Changing a minibinder against a bacterial nucleotidyl transferase domain

The target, a bacterial polymerase nucleotidyl transferase domain-containing protein, has the sequence: MTKEDIKEILSANREVLRKYKVKSIALFGSYVRNEQREDSDIDLLVEFGEDVTLFDFVDLQDSLSEILGKKVCIVSRRGLSKYIGPYILKEAEAIGEGL

The starting design, an 82-residue minibinder, has the sequence: MVEEYIKLLDEADKNLVEKNPEAARKLLEKVMDLLEKTSDEKAFDFVFERLFNIAGVMKNLGMAPDFLDEIWERYKKARQRQ

Structure prediction before any mutation:
């Protein structure tokens, strides 16, 4: 599975992102760098349009894992720190425009 | 207060950038221990989201691959107590 495959699948499943109030979603990590192994998690940076609970966070993560057929690890934009945030934002690639 | 937890979380993040993952993990575990005693639901959810983000980054870097699951289980247990 390539980053282009991930972008295509997520673009076709925008209703799930709207259900969980996702404002934006971006790919980062090994898949965005084309360095993924077969056992690599898909790393996604998510911005929520409203405050969500960690239950919603994990439900979204599980739903996306089912859709993509691989384990998804979500990081929230709100939760980024000034120390780690720049490293993620430097490589993140947006998936689609506007939700 | 939430500011004290954020200070510890920022220190954990700083340790990750400085390639000290064991120090970062200890700080995060300390935050979880302290947080599980609070009754402030808004601070609780926000701080756990920060914990979850940091653990996700650690896993992405090949560090502590089981820590994310630990945080989730501790969140569920602590949330039920409330």
């Amino acid at each position: 599975m390539t980053k282009e495959d991930i972008k295509e699948i997520l673009s076709a499943n925008r209703e799930v992102l709207r259900k969980y109030k996702v404002k934006s979603i971006a790919l980062f990590g090994s898949y965005v760098r084309n360095e993924q192994r077969e056992d690599s998690d898909i790393d996604l940076l998510v911005e929520f349009g409203e405050d969500v609970t960690l239950f919603d966070f994990v439900d979204l993560q599980d739903s996306l894992s089912e859709i993509l057929g691989k384990k998804v690890c979500i990081v929230s934009r709100r939760g980024l720190s000034k120390y780690i945030g720049p490293y993620i934002l430097k490589e993140a690639e947006a998936i689609g425009e506007g939700l | 207060m939430v500011e004290e937890y954020i200070k510890l979380l920022d220190e954990a993040d700083k340790n990750l950038v400085e390639k000290n993952p064991e120090a970062a993990r200890k700080l995060l575990e300390k935050v979880m221990d302290l947080l599980e005693k609070t009754s402030d639901e808004k601070a609780f959810d926000f701080v756990f989201e920060r914990l979850f983000n940091i653990a996700g980054v650690m896993k992405n870097l090949g560090m502590a691959p089981d820590f994310l699951d630990e945080i989730w289980e501790r969140y569920k247990k602590a949330r039920q107590r409330q």

The site on the target includes a hydrophobic helical patch (L54, F55, F57 and V58), a more polar stretch from V75 to S81, the neighboring Y83, I84 and Y87, and the acidic pair D41 and D43. The binder meets it with its first, third and fourth helices. All structures here are computer models of binder and target together, and every outcome is a prediction drawn from them, not a measurement.

Changes are always made in the binder. Each candidate is compared with the parent sequence, meaning the best design up to that point.

1. What happens with D to L at position 13 and K to L at position 14, both in the first helix? Result: The pair is predicted to be very harmful, and the parent sequence stays. In the parent, the binder's D13 hydrogen bonds to the target's S81 and lies against Y83 and I84, while its K14 rests on the target's Y83. The candidate cannot be placed reliably on the target, so its contacts are unknown. Leucine cannot supply the side-chain hydrogen bond, which may matter, but the two changes are not separated here.

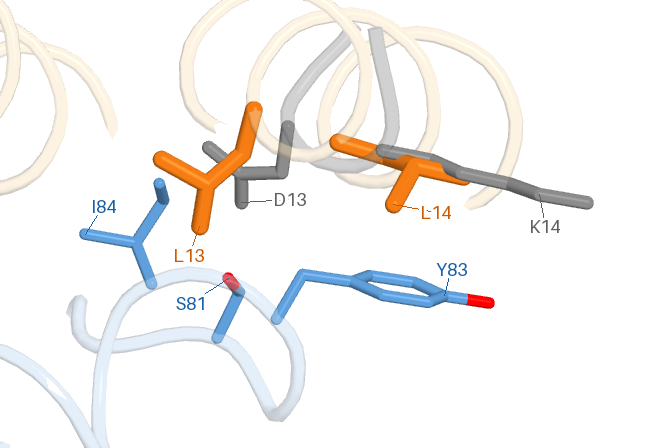
D to L at positions 13 and 14, laid onto the parent's pose near the target's S81, Y83 and I84, with old side chains gray, new ones orange and target residues blue. These views use one predicted model apiece and draw its polar contacts as dashes; a bond that most other predictions lack is treated as absent in the text.

2. What does G to T at position 56, in the third helix, do? Result: The predicted effect is neutral, and the change is not kept. The glycine only grazes the target's C73, whereas threonine reaches V75. Elsewhere, the binder's F48 gains contact with the target's L54 and F57, while its F52 loses F57 and V58. There appears to be room for a small side chain here, with gains and losses perhaps cancelling.

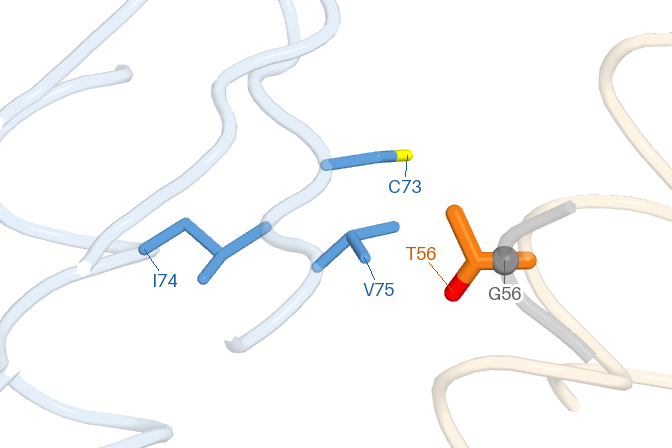
G to T at position 56, beside the target's C73, I74 and V75.

3. How does the third helix take F to I at position 48 together with R to F at position 50? Result: These changes are expected to hurt, so both are dropped. The parent's F48 only brushes the target's L54, but its R50 lies against G79 and hydrogen bonds to that residue's backbone. A phenylalanine side chain cannot make such a bond. That is a plausible cost, although the candidate's position on the target is uncertain and neither change can be singled out.

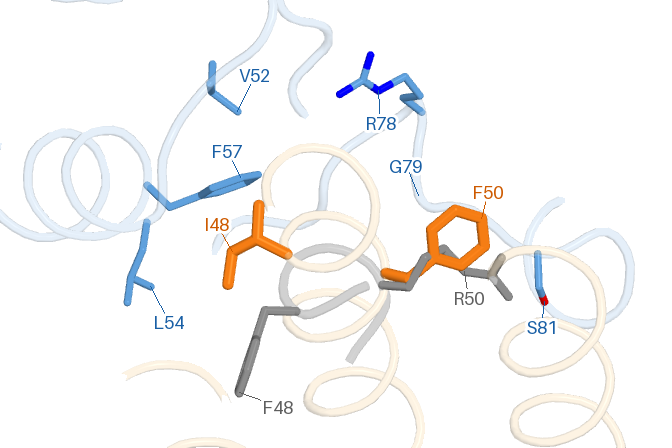
F to I at position 48 and R to F at position 50, with the target's L54, F57, R78 and G79.

4. What about K to R at position 59, in the third helix, with R to Q at position 79, in the fourth? Result: The combination is predicted to be harmless but no improvement, leaving the parent sequence in place. Like lysine, the new arginine forms a salt bridge with the target's D41 and sits near the positive charge of K71. The new glutamine leans on the target's F55 as the old arginine does. Both replacements preserve the existing contacts, which probably explains the similar outcome.

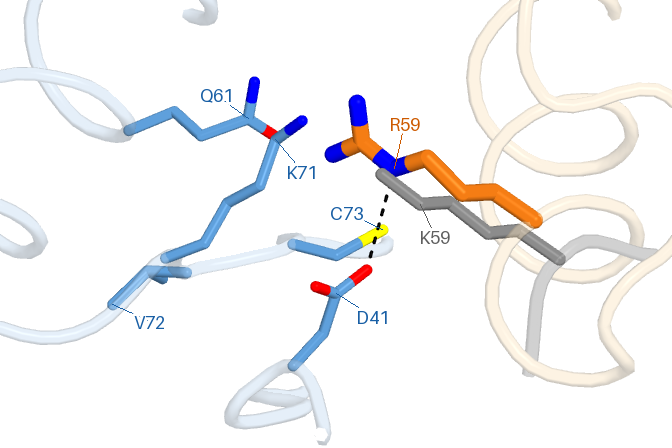
K to R at position 59, near the target's D41 and K71.

5. What follows from N to D at position 53, midway along the third helix? Result: The predicted effect is strongly negative, and asparagine stays. The binder's N53 nestles against the target's V75, S76 and G79, hydrogen bonding to the S76 side chain and to the backbones of S76 and G79. With aspartate, the model finds no dependable binding arrangement. The two residues are nearly the same shape, but the amide of asparagine both donates and accepts hydrogen bonds, while a carboxylate only accepts. Losing the donor and placing a charge in this snug spot are the likely problems.

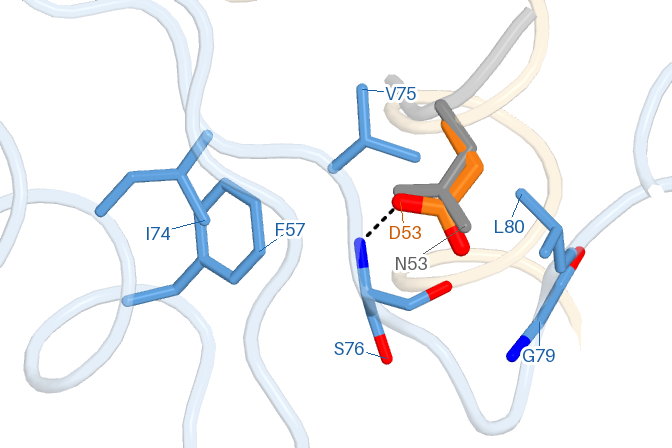
N to D at position 53, among the target's V75, S76, G79 and L80.

6. Does F to E at position 46, in the third helix, make a difference? Result: It is expected neither to help nor to hurt, and it is not carried forward. The phenylalanine rests against the target's R78. Glutamate could in principle pair with that arginine, but it makes no lasting contact with the target. The ring's contact with R78 therefore seems dispensable.

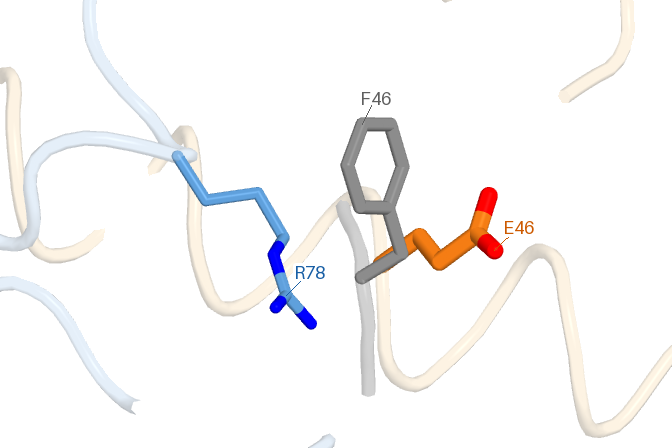
F to E at position 46, next to the target's R78.

7. How does D to H at position 13 fare? Result: This change is predicted to be very harmful and is discarded. The parent's aspartate hydrogen bonds to the target's S81 and tucks against Y83 and I84, while the histidine candidate has no trustworthy placement. Histidine can form hydrogen bonds, but it is bulkier and lacks the negative charge. Because this is a single change, it shows that position 13 is sensitive in its own right, and suggests that polarity alone is not enough.

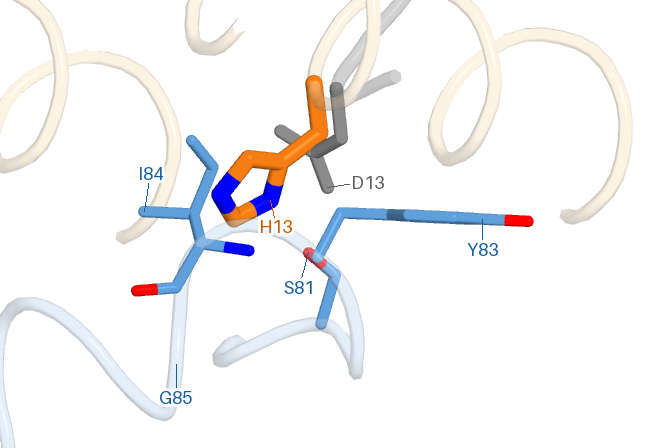
D to H at position 13, laid onto the parent's pose beside the target's S81, Y83 and I84.

8. What comes of V to A at position 17, in the first helix? Result: It is expected to hurt, so valine remains. Valine touches the target's Y83 and Y87, and the shorter alanine reaches only Y83. The binder's D13 picks up hydrogen bonds to the backbone of the target's Y83 and I84, yet the candidate still falls behind. A reasonable reading is that this aromatic surface needs more hydrophobic cover than a methyl group gives.

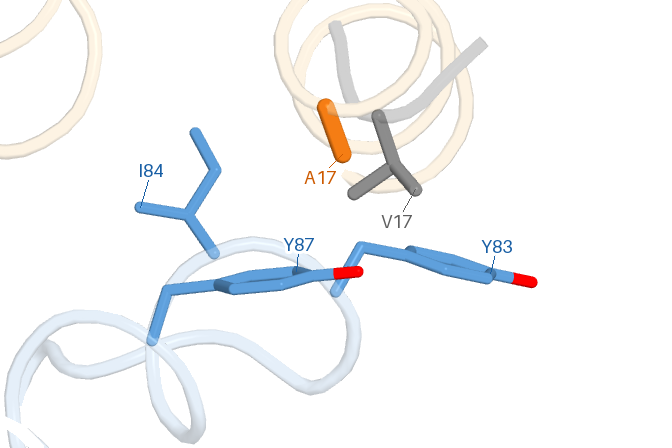
V to A at position 17, facing the target's Y83, I84 and Y87.

9. What if D to E at position 13 is combined with N to D at position 60, in the third helix? Result: Together they are predicted to be harmless, with no gain, and neither is adopted. Glutamate keeps the hydrogen bond to the target's S81 and the contact with I84, though not with Y83. This fits the idea that position 13 suits an acidic side chain. At position 60, the hydrogen bond to the target's D43 gives way to a salt bridge with R33 and contact with F28. The new aspartate also sits near the target's negatively charged D43 and E91, so attraction and repulsion may offset each other.

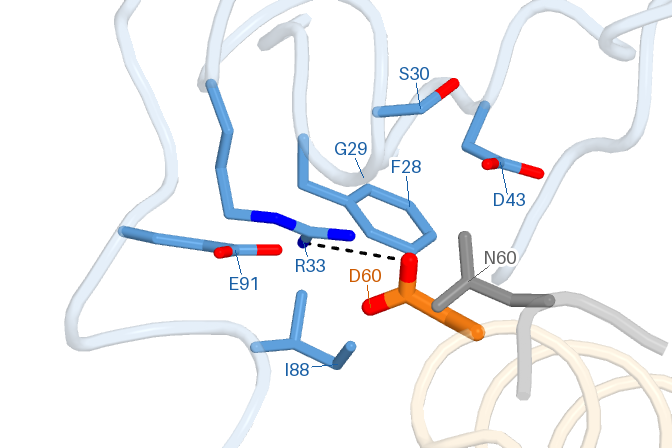
N to D at position 60, with the target's F28, R33, D43 and E91.

10. What is the effect of F to I at position 44, in the third helix? Result: The change is predicted to be helpful, and this candidate becomes the parent sequence. Neither side chain makes a consistent contact with the target. Elsewhere, the binder's D13 gains hydrogen bonds to the backbone of the target's K82, Y83 and I84, while its D10, V17 and F46 lose their contacts with Y83, Y87 and R78, respectively. Isoleucine may alter how the binder's helices settle together, but the contacts offer no clear explanation.

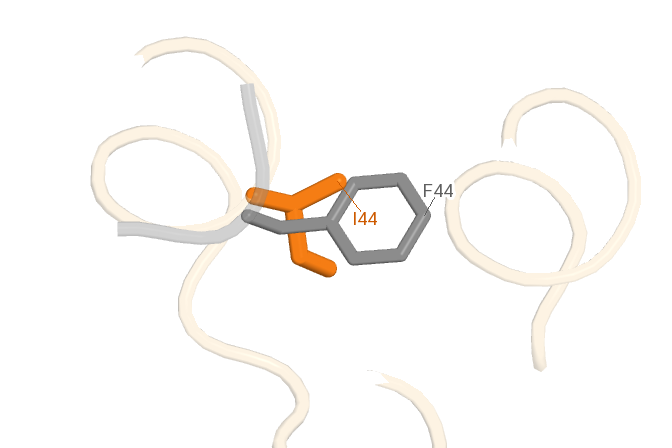
F to I at position 44, with no target residue close enough to be drawn.

11. How does V to M at position 17 compare? Result: The predicted effect is neutral, and the parent sequence keeps its valine. In this parent, valine contacts the target's Y83 and I84. The longer, flexible methionine retains both and extends to Y87. A larger hydrophobic side chain evidently fits, though the extra reach brings no clear predicted benefit here.

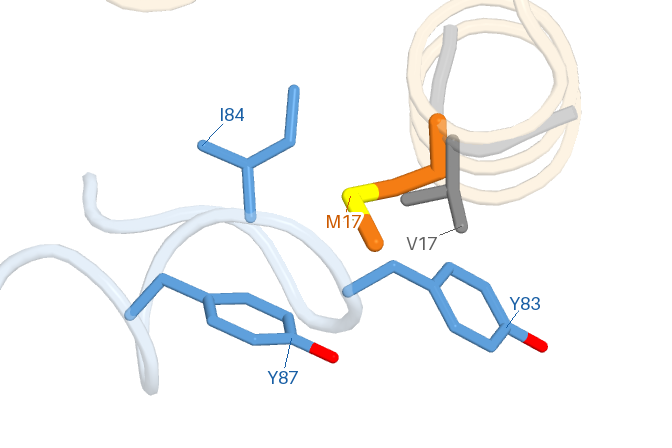
V to M at position 17, alongside the target's Y83, I84 and Y87.

12. What does I to T at position 54, in the third helix, bring? Result: It is expected to help, and it joins I44 in the parent sequence. The isoleucine just skims the target's S81, and threonine has no persistent target contact in this model. The binder's R50 gains a hydrogen bond to the backbone of the target's G79, and its D10 and F46 regain Y83 and R78, while D13 gives up its backbone hydrogen bonds. A smaller, more polar residue may let the helix sit better beside the S81 loop, though any such effect is indirect.

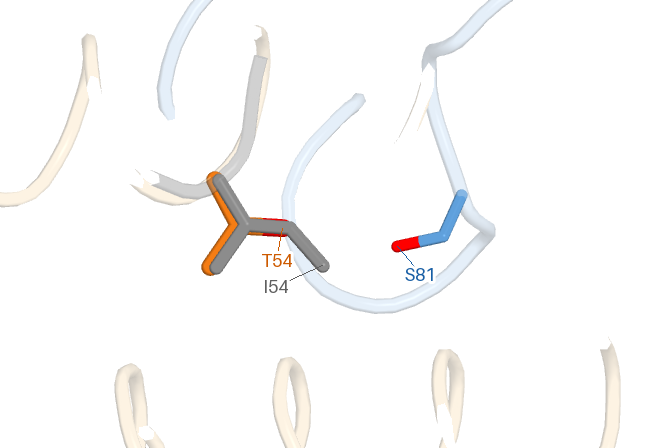
I to T at position 54, near the target's S81.

13. And V to S at position 57, further along the same helix? Result: The predicted effect is negative, so the change is left behind. The binder's valine fits against the target's I84 and Y87, whereas serine hardly reaches I84 and misses Y87. A small hydroxyl side chain probably leaves this hydrophobic surface poorly covered.

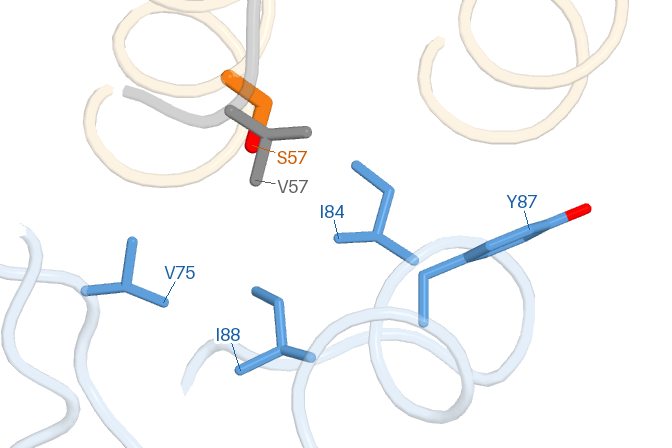
V to S at position 57, with the target's V75, I84, Y87 and I88.

14. What happens when E to D at position 49 accompanies R to M at position 50, both in the third helix? Result: The pair is expected to hurt badly and is not retained. The binder's E49 lies against the target's S76, hydrogen bonds to it and forms a salt bridge with R78. Aspartate keeps only the salt bridge. Methionine loses the arginine's hydrogen bond to the backbone of the target's G79, and the binder's N53 loses its bond to the S76 side chain. The polar network appears to loosen, but this candidate cannot show which change is responsible.

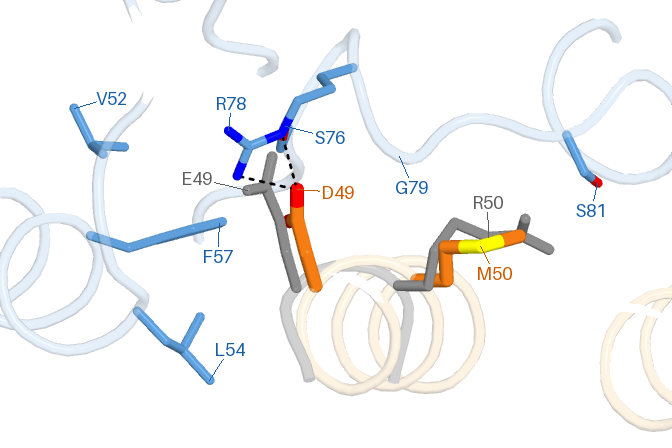
E to D at position 49 and R to M at position 50, near the target's S76, R78 and G79.

15. What does E to D at position 49 do alone? Result: It is predicted to be very harmful, and glutamate stays. Aspartate retains both the hydrogen bond to the target's S76 and the salt bridge with R78, but no longer fits closely against S76. The binder's D45 and F46 also lose touch with the target's T53 and R78, respectively. Reaching the same partners with a side chain one carbon shorter may pull the helix out of its preferred position. This change could account for the previous result, so the effect of methionine at position 50 remains unknown.

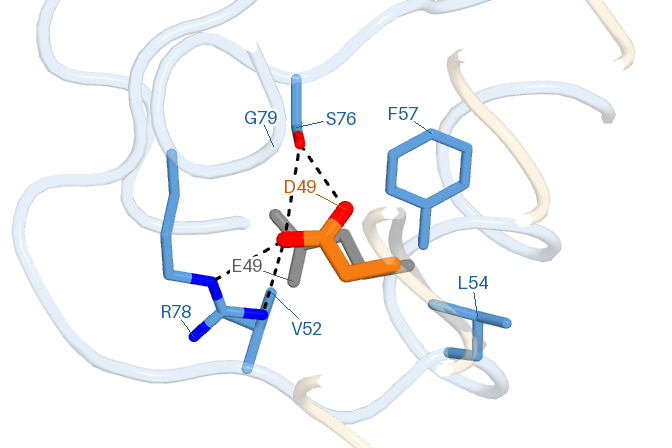
E to D at position 49, beside the target's S76, R78 and G79.

16. How does the fourth helix respond to Y to N at position 75? Result: The change is expected to hurt, and the parent sequence stands. The tyrosine covers the target's L54 and F55 and hydrogen bonds to the L54 backbone. Asparagine holds none of these contacts, and the binder's F52 also loses the target's L54, although its F48 and R79 now touch that residue. The patch seems to favor a large ring over a short polar group.

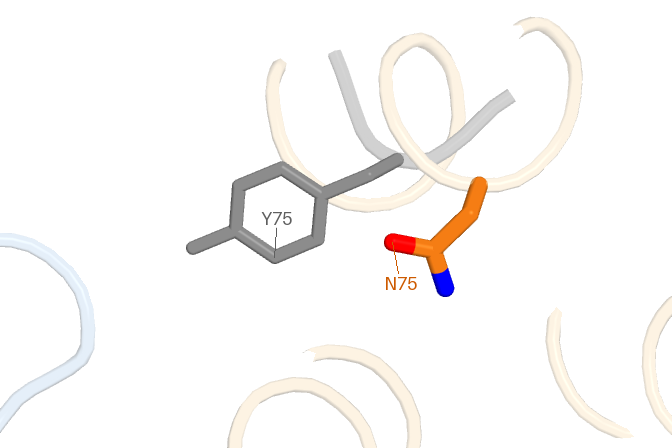
Y to N at position 75, with the old binder laid onto the new pose and no target residue close enough to be drawn.

17. What is the outcome of V to M at position 17 with A to F at position 64, in a loop? Result: The predicted effect is positive, and both changes are kept. Valine in this parent touches only the target's Y83, while methionine spans Y83, I84 and Y87. Position 64 stays out of regular contact with the target as either residue. Broader hydrophobic cover may contribute, but methionine alone is neutral in an earlier parent and phenylalanine is never tried alone, so the credit belongs to the pair.

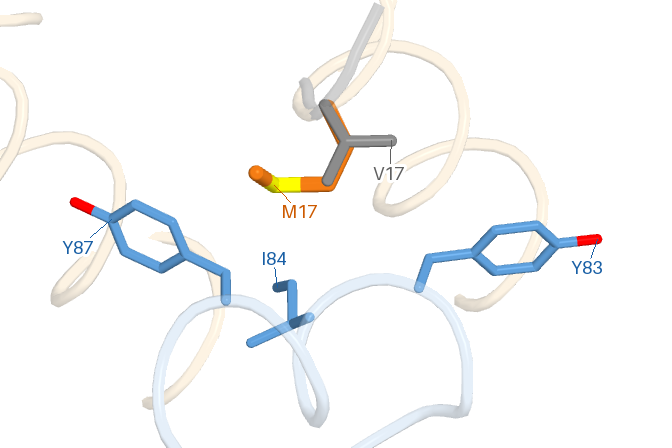
V to M at position 17, shown with the target's Y83, I84 and Y87.

This last candidate is the best overall. It carries V to M at position 17, F to I at position 44, I to T at position 54 and A to F at position 64. It is predicted to bind far better than the starting design, with a confidently modeled interface in which the binder's T54 now touches the target's I84.

The final sequence is: MVEEYIKLLDEADKNLMEKNPEAARKLLEKVMDLLEKTSDEKAIDFVFERLFNTAGVMKNLGMFPDFLDEIWERYKKARQRQ

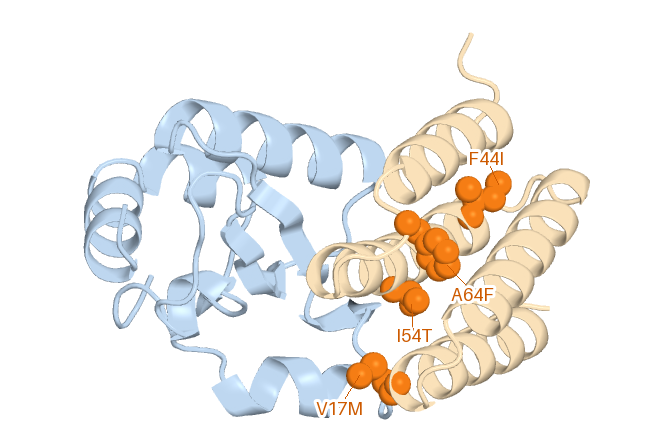
The whole final complex, with the target pale blue, the binder pale orange and the side chains that differ from the start as orange spheres.

For this target, the predictions favor a closely matched polar center. The binder's N53 offers an amide to the target's S76 and G79, its E49 has the length to lie along S76 while pairing with R78, and an acidic residue at position 13 meets S81. The binder's R50 also bonds to the target's G79 backbone, though its importance is not tested alone.

Around that center, the predictions favor hydrophobic cover: valine or methionine at binder position 17 and valine at 57 for the target's Y83, I84 and Y87, and tyrosine at 75 for its L54 and F55. The binder's F52 and W72 share that patch but are never varied. Positions 46, 56, 59, 60 and 79 tolerate the replacements tried, and positions with little direct contact, such as 44 and 54, can still improve the prediction. The changes to avoid are aspartate at 49 or 53, loss of the acid at 13, and small side chains in place of the hydrophobic residues at 17, 57 and 75.